The target is the cytochrome c biogenesis heme-transporting ATPase CcmA from Gilvimarinus.

Target sequence: MSEPLLTLENLSCERDGRTLFSGVHYTCNRGTLLQIVGFNGAGKTTLLHTLAGLLPASSGTVLWRGQPAHRQRQAFYQELLYLGHQVPVKPQLSVRENLLWLGALNPPATEAAIAEALAEVDLAGFEDSPSYALSAGQKRRVLLAQLYLSRATLWILDEPFTAIDKAGVQKLEAAMACHAAKGGVVLFTSHQPLAMAEFSILDLSAYQTPQEFADA

Starting minibinder sequence: SRSNVMSDEQYEVAKRVMRELLAEFGIDADSVDEEIESLVSDPEVLLALRQLDIAIQQYEEANQ

All structures and outcomes here were computed, not measured, with each effect judged by comparing predicted interfaces.

The first variant carried Q57A, in the binder's third helix, where the glutamine had packed against target P88. The mutation was computed to be favorable. Alanine kept that contact, suggesting that a methyl group is enough beside the proline ring and that a long, flexible amide was unnecessary. This variant became the parent, the design on which further mutations were made.

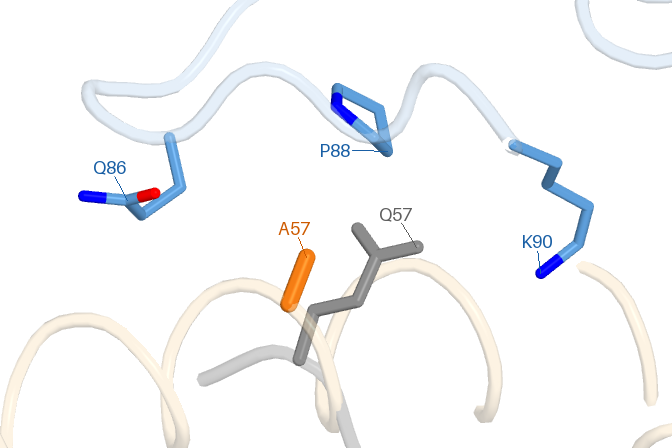
Q57A near target Q86, P88 and K90, with the old side chain in gray, the new one in orange and target residues in blue. These views use one predicted model apiece and draw its polar contacts as dashes; the text follows the consensus of the predictions, so the two can differ.

E44W/L47A changed two residues of the same helix. E44 had formed a salt bridge with target R73, and L47 had packed against target R73, Y77 and L105. The variant came out behind in the prediction. Tryptophan only grazed target R73 and Q74, while alanine reached just L105. Either the lost charge pair or the thinner packing could have been responsible.

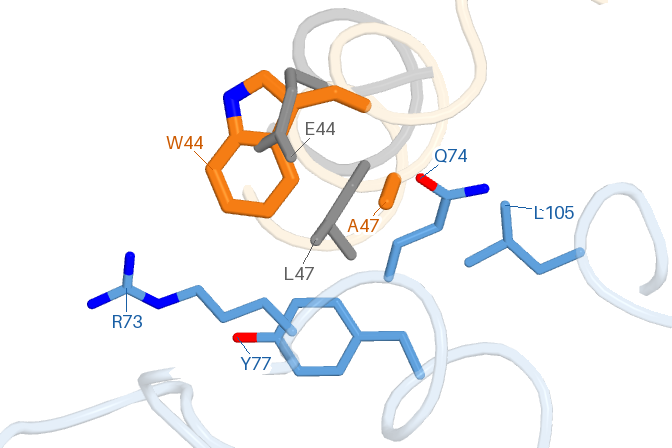
E44W/L47A with target R73, Q74, Y77 and L105.

M6F/R16V altered the N-terminal loop and first helix. M6 had brushed target A104, while R16 had a salt bridge to target E97 and a hydrogen bond to the backbone of target Q92. Predicted affinity was much lower. F6 settled against target A104 and V16 against target L93, but both polar links disappeared, and binder L46 left target W101. Valine's poor fit to helices may have contributed, though the mutations were not separated.

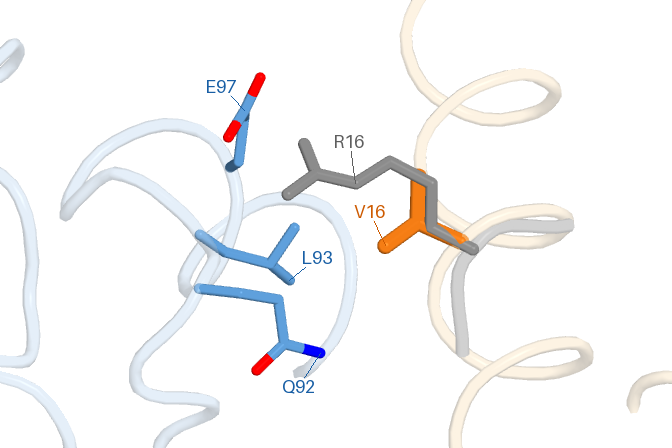
R16V beside target Q92, L93 and E97.

R50I/Q58R returned to the third helix, where R50 had lain against target W101 and L105, and Q58 against target H49. By the model, this variant was far less likely to bind. Isoleucine kept both neighbors, and R58 touched target Q86 as well as H49, so these contacts offered little explanation.

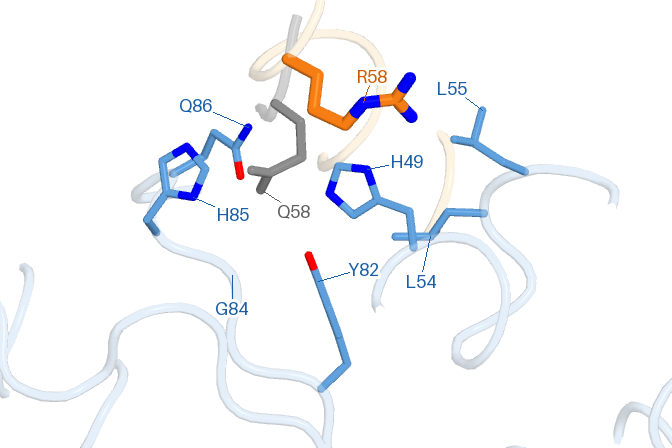
Q58R among target H49, Y82, H85 and Q86.

Q58R was then made alone, replacing the glutamine next to target H49. It underperformed in silico, though less severely than the pair. Arginine still met the histidine, but binder L47 lost target R73 and binder R50 lost target L105. The longer, charged side chain may have shifted the helix, and the comparison implied that R50I had added a cost of its own.

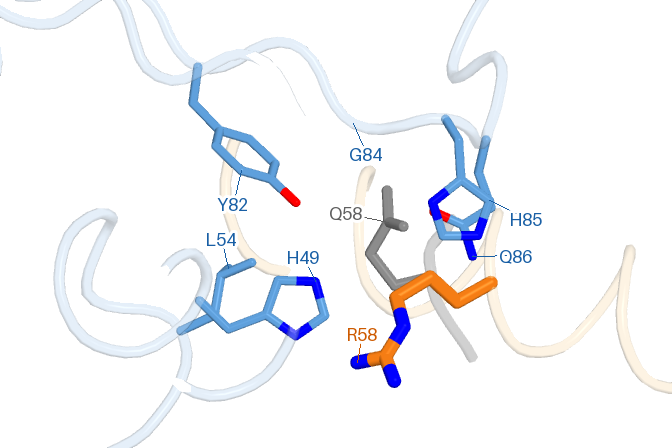
Q58R with target H49, Y82, G84 and Q86.

In E9L/L46N, the first mutation replaced a glutamate that touched target L100 and sat near the like charge of target E97. The second replaced a leucine resting on target W101 and L105. The pair was computed to be strongly unfavorable, and the model could not place the binder reliably. Any relief of repulsion may have been outweighed by putting a polar amide against hydrophobic residues.

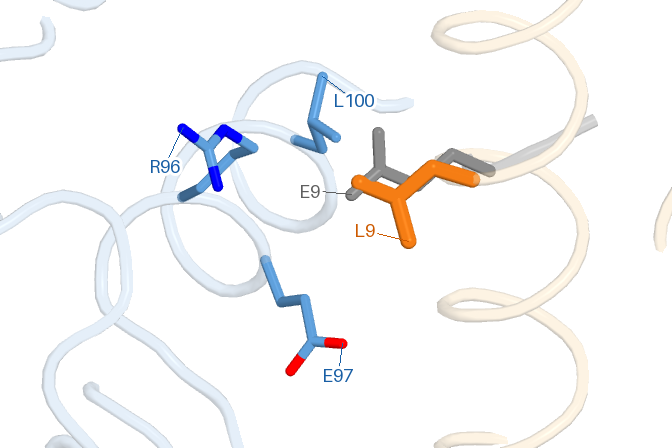
E9L near target R96, E97 and L100.

V17G removed a first-helix side chain that had packed against target K90 and W101. Predicted affinity fell sharply, and no dependable bound arrangement emerged. Glycine offers no side chain to cover the tryptophan and tends to loosen helices, so both packing and fold may have suffered.

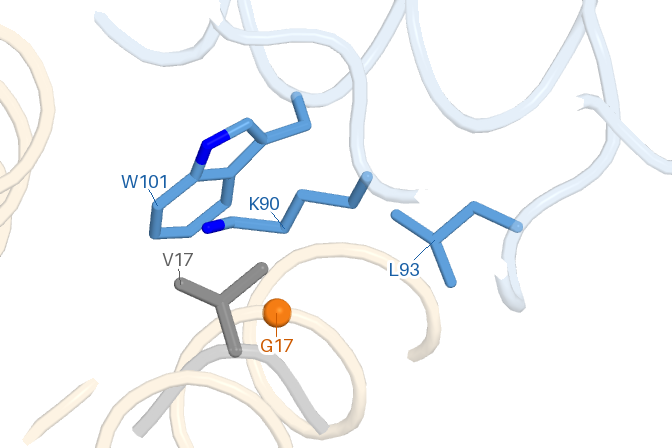
V17G beside target K90, L93 and W101.

L46Q changed only the leucine lying on target W101 and L105. It came out far behind in the prediction. Glutamine made just glancing contact with target W101, A104 and L105. Both amides tried here had now appeared in poorly scoring variants, suggesting that this patch needs a nonpolar partner.

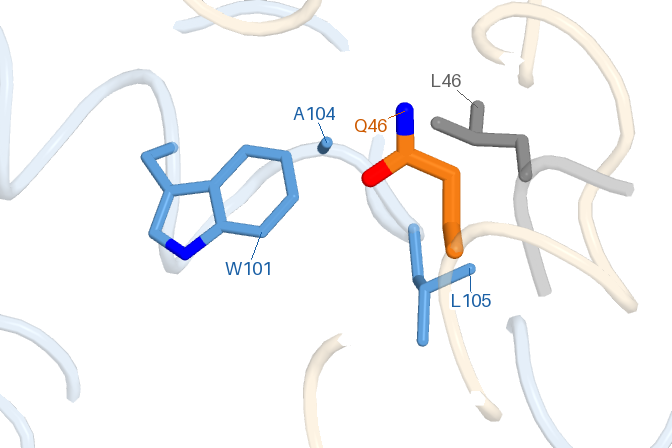
L46Q facing target W101, A104 and L105.

V5G/S7N lay in the N-terminal loop, where V5 had skimmed target P107 and P108, and S7 had packed against P108. The variant outperformed the parent in silico. The local contacts were much the same, although distant binder E61 gained a hydrogen bond to target Q86. Glycine and asparagine both accommodate unusual backbone turns and may have eased the loop's fit. The pair was carried forward with Q57A.

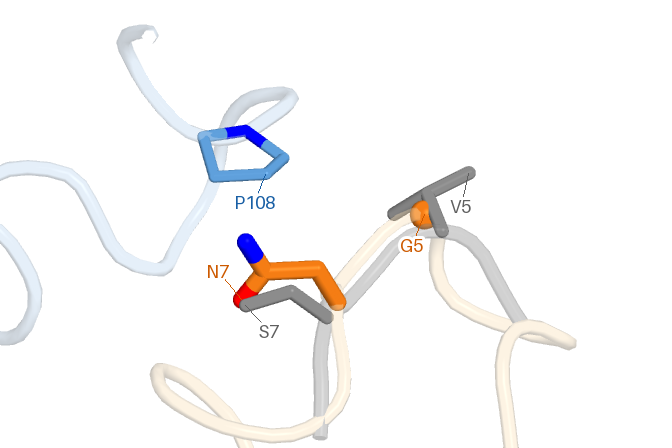
V5G/S7N near target P108.

N4F/Q58L replaced a loop asparagine that had no stable partner in this parent, along with the glutamine touching target H49 and Q86. Predicted affinity was lower. F4 reached target Q78 and L105, while L58 kept H49 but lost Q86. Together with Q58R, this hinted that a neutral, polar side chain suits position 58, although N4F could have shared the blame.

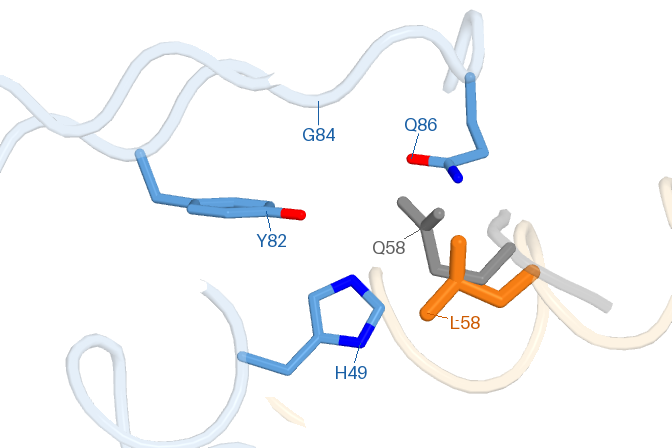
Q58L with target H49, Y82, G84 and Q86.

V13D/I54V involved both contacting helices. V13 had packed against target E97 and W101, and I54 against target L54 and Y82. The model rated this variant much less likely to bind and found no convincing placement for it. Aspartate would put a negative charge beside the target's glutamate and strip nonpolar cover from its tryptophan, a plausibly larger disturbance than shortening isoleucine by one carbon.

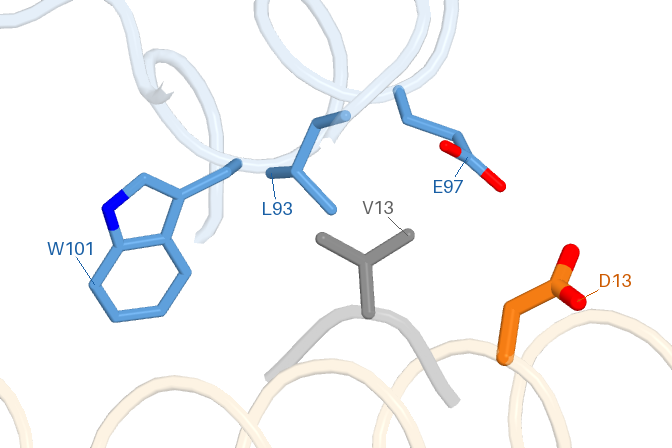
V13D, laid onto the parent's pose, near target L93, E97 and W101.

N4F was next made by itself, at the loop position lacking a steady target contact. Predicted affinity was essentially unchanged, and the parent stayed. Phenylalanine packed against target Q74, Q78 and L105, but binder Q10 lost its hydrogen bond to the backbone of target G103 and its contact with target A104. Gains and losses may have cancelled. The result also pointed toward Q58L as the burden in the earlier pair.

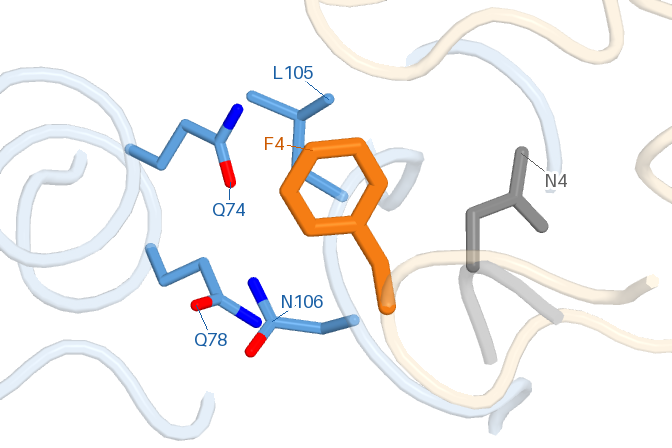
N4F beside target Q74, Q78, L105 and N106.

N4F/A55Q combined that loop mutation with one at a third-helix alanine that had only brushed target L54. The combination was computed to be unfavorable. F4 found the same partners as before, and Q55 remained at the fringe of target L54, while binder Q51 gained contacts with target G53 and L54. Since N4F alone had been neutral, the glutamine was the likelier cause, perhaps through a shift of the helix.

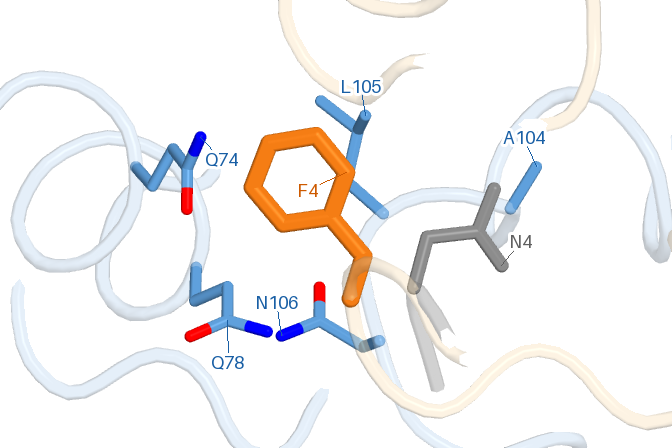
N4F with target Q74, Q78 and L105, with the old binder laid onto the new pose.

E44D/I54V shortened two side chains. E44 had made a salt bridge to target R73 and a hydrogen bond to target Q74, and I54 had rested on target L54 and Y82. The variant came out level in the prediction and was not kept. Aspartate retained only the hydrogen bond, while valine kept both neighbors. The salt bridge therefore seemed dispensable, and the tolerance of valine here implicated V13D in the earlier loss.

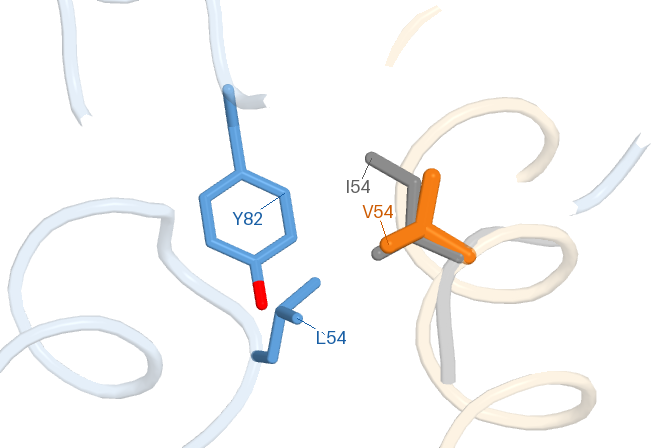
I54V against target L54 and Y82.

R16Q/L49F replaced the arginine bonded to target E97 and the backbone of target Q92, and a third-helix leucine packed against target W101. Predicted affinity was higher. Yet Q16 barely reached target Q92 and L93, and F49 only grazed target W101, so the contacts did not explain the gain. Better packing within the binder was one possibility. Both mutations joined the parent, and the result argued against blaming R16V/M6F's loss on the missing salt bridge alone.

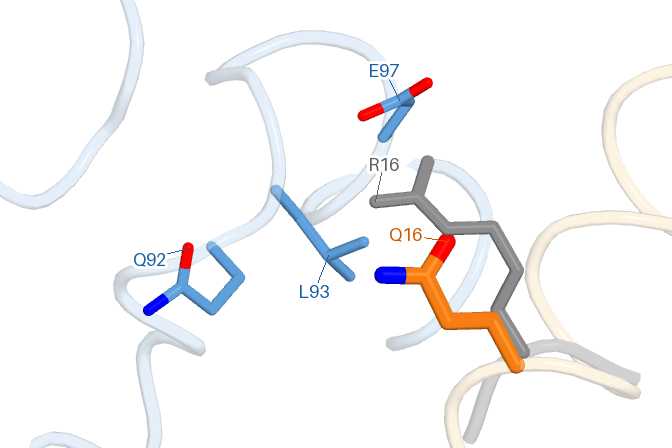
R16Q near target Q92, L93 and E97.

N4F/A55Q was then applied to this new parent, in which N4 still had no steady partner and A55 still skimmed target L54. The variant underperformed badly in silico, with no trustworthy binding geometry to inspect. The same pair had cost less before, suggesting that its effect depended on the surrounding sequence.

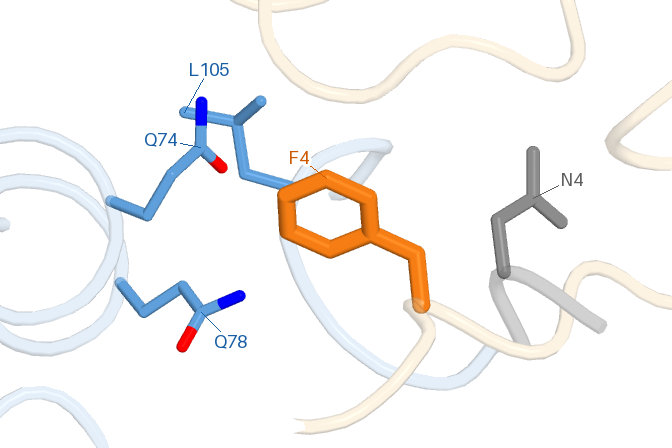
N4F, laid onto the parent's pose, near target Q74, Q78 and L105.

F49L restored the original leucine in place of the phenylalanine that grazed target W101, leaving Q16 intact. The reversion was computed to be highly unfavorable. Leucine packed more closely against the tryptophan, but binder R50 lost its hydrogen bond to that residue's backbone. Phenylalanine thus mattered, at least alongside Q16, perhaps by holding the neighboring residues in position.

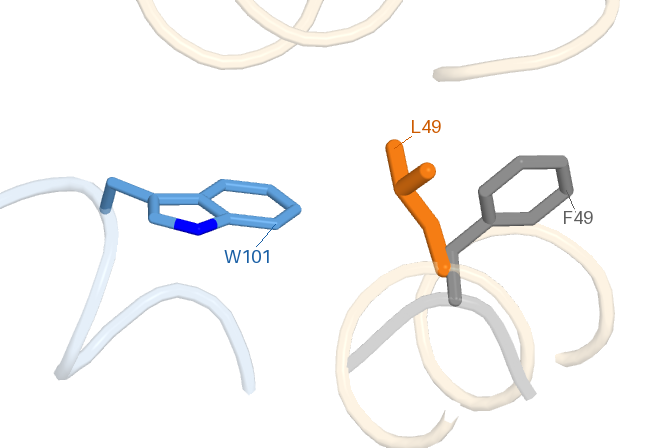
F49L beside target W101.

A55Q was made alone, at the alanine on the edge of target L54. By the model, it was far less likely to bind. Glutamine gained a hydrogen bond to the backbone of target L54, and binder Q51 moved against that leucine, but binder D53 no longer packed on target W101. The larger side chain may have drawn the helix away from a more valuable contact. All the variants containing A55Q had fallen behind their parents.

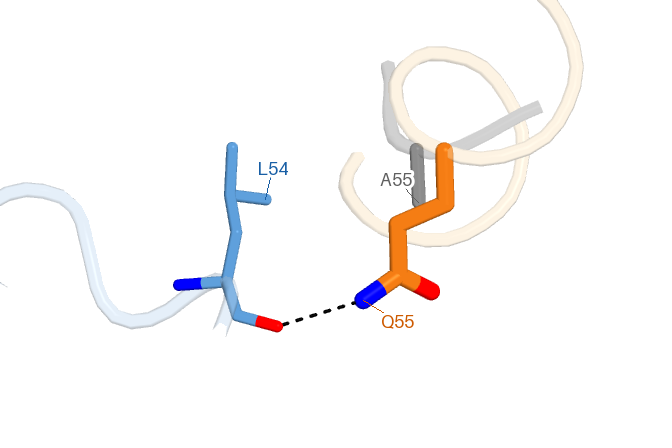
A55Q next to target L54.

The best design overall carried V5G/S7N/R16Q/L49F/Q57A. It came out far ahead of the starting design in the prediction, with a confidently modelled interface.

Final sequence: SRSNGMNDEQYEVAKQVMRELLAEFGIDADSVDEEIESLVSDPEVLLAFRQLDIAIAQYEEANQ

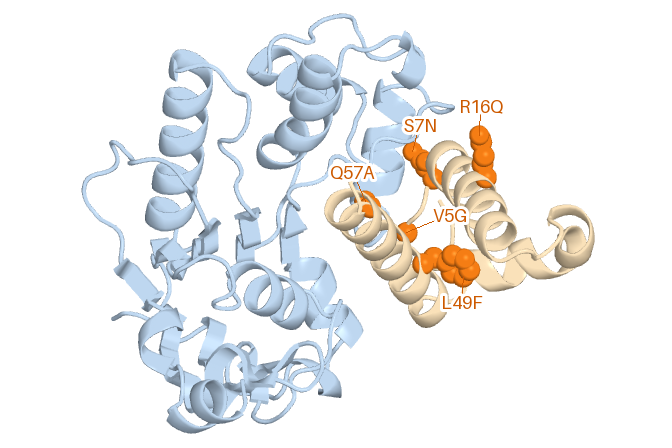
The final complex, with the target in pale blue, the binder in pale orange and side chains that differ from the start as orange spheres.

The predictions favored a binder built around target W101 and its nonpolar neighbors. Binder V13, A14, V17, L46, R50 and D53 surrounded the tryptophan, with R50 also bonding to the target backbone and D53 pairing with target K90. Nonpolar side chains were preferred at binder positions 13, 17 and 46, where variants bringing in aspartate, glycine or an amide fared much worse. Leucine at 47 and arginine at 50 appeared worth keeping, although each was changed only in a pair.

Farther along the third helix, the model favored a branched nonpolar residue at 54 against target L54 and Y82, alanine at 55 and 57, and glutamine over arginine or leucine at 58. It preferred phenylalanine at 49 when paired with glutamine at 16, and glycine at 5 together with asparagine at 7. The salt bridges from binder positions 16 and 44 appeared expendable. Above all, the predictions argued against exchanging the packing around target W101 for extra contacts at the edges of the interface.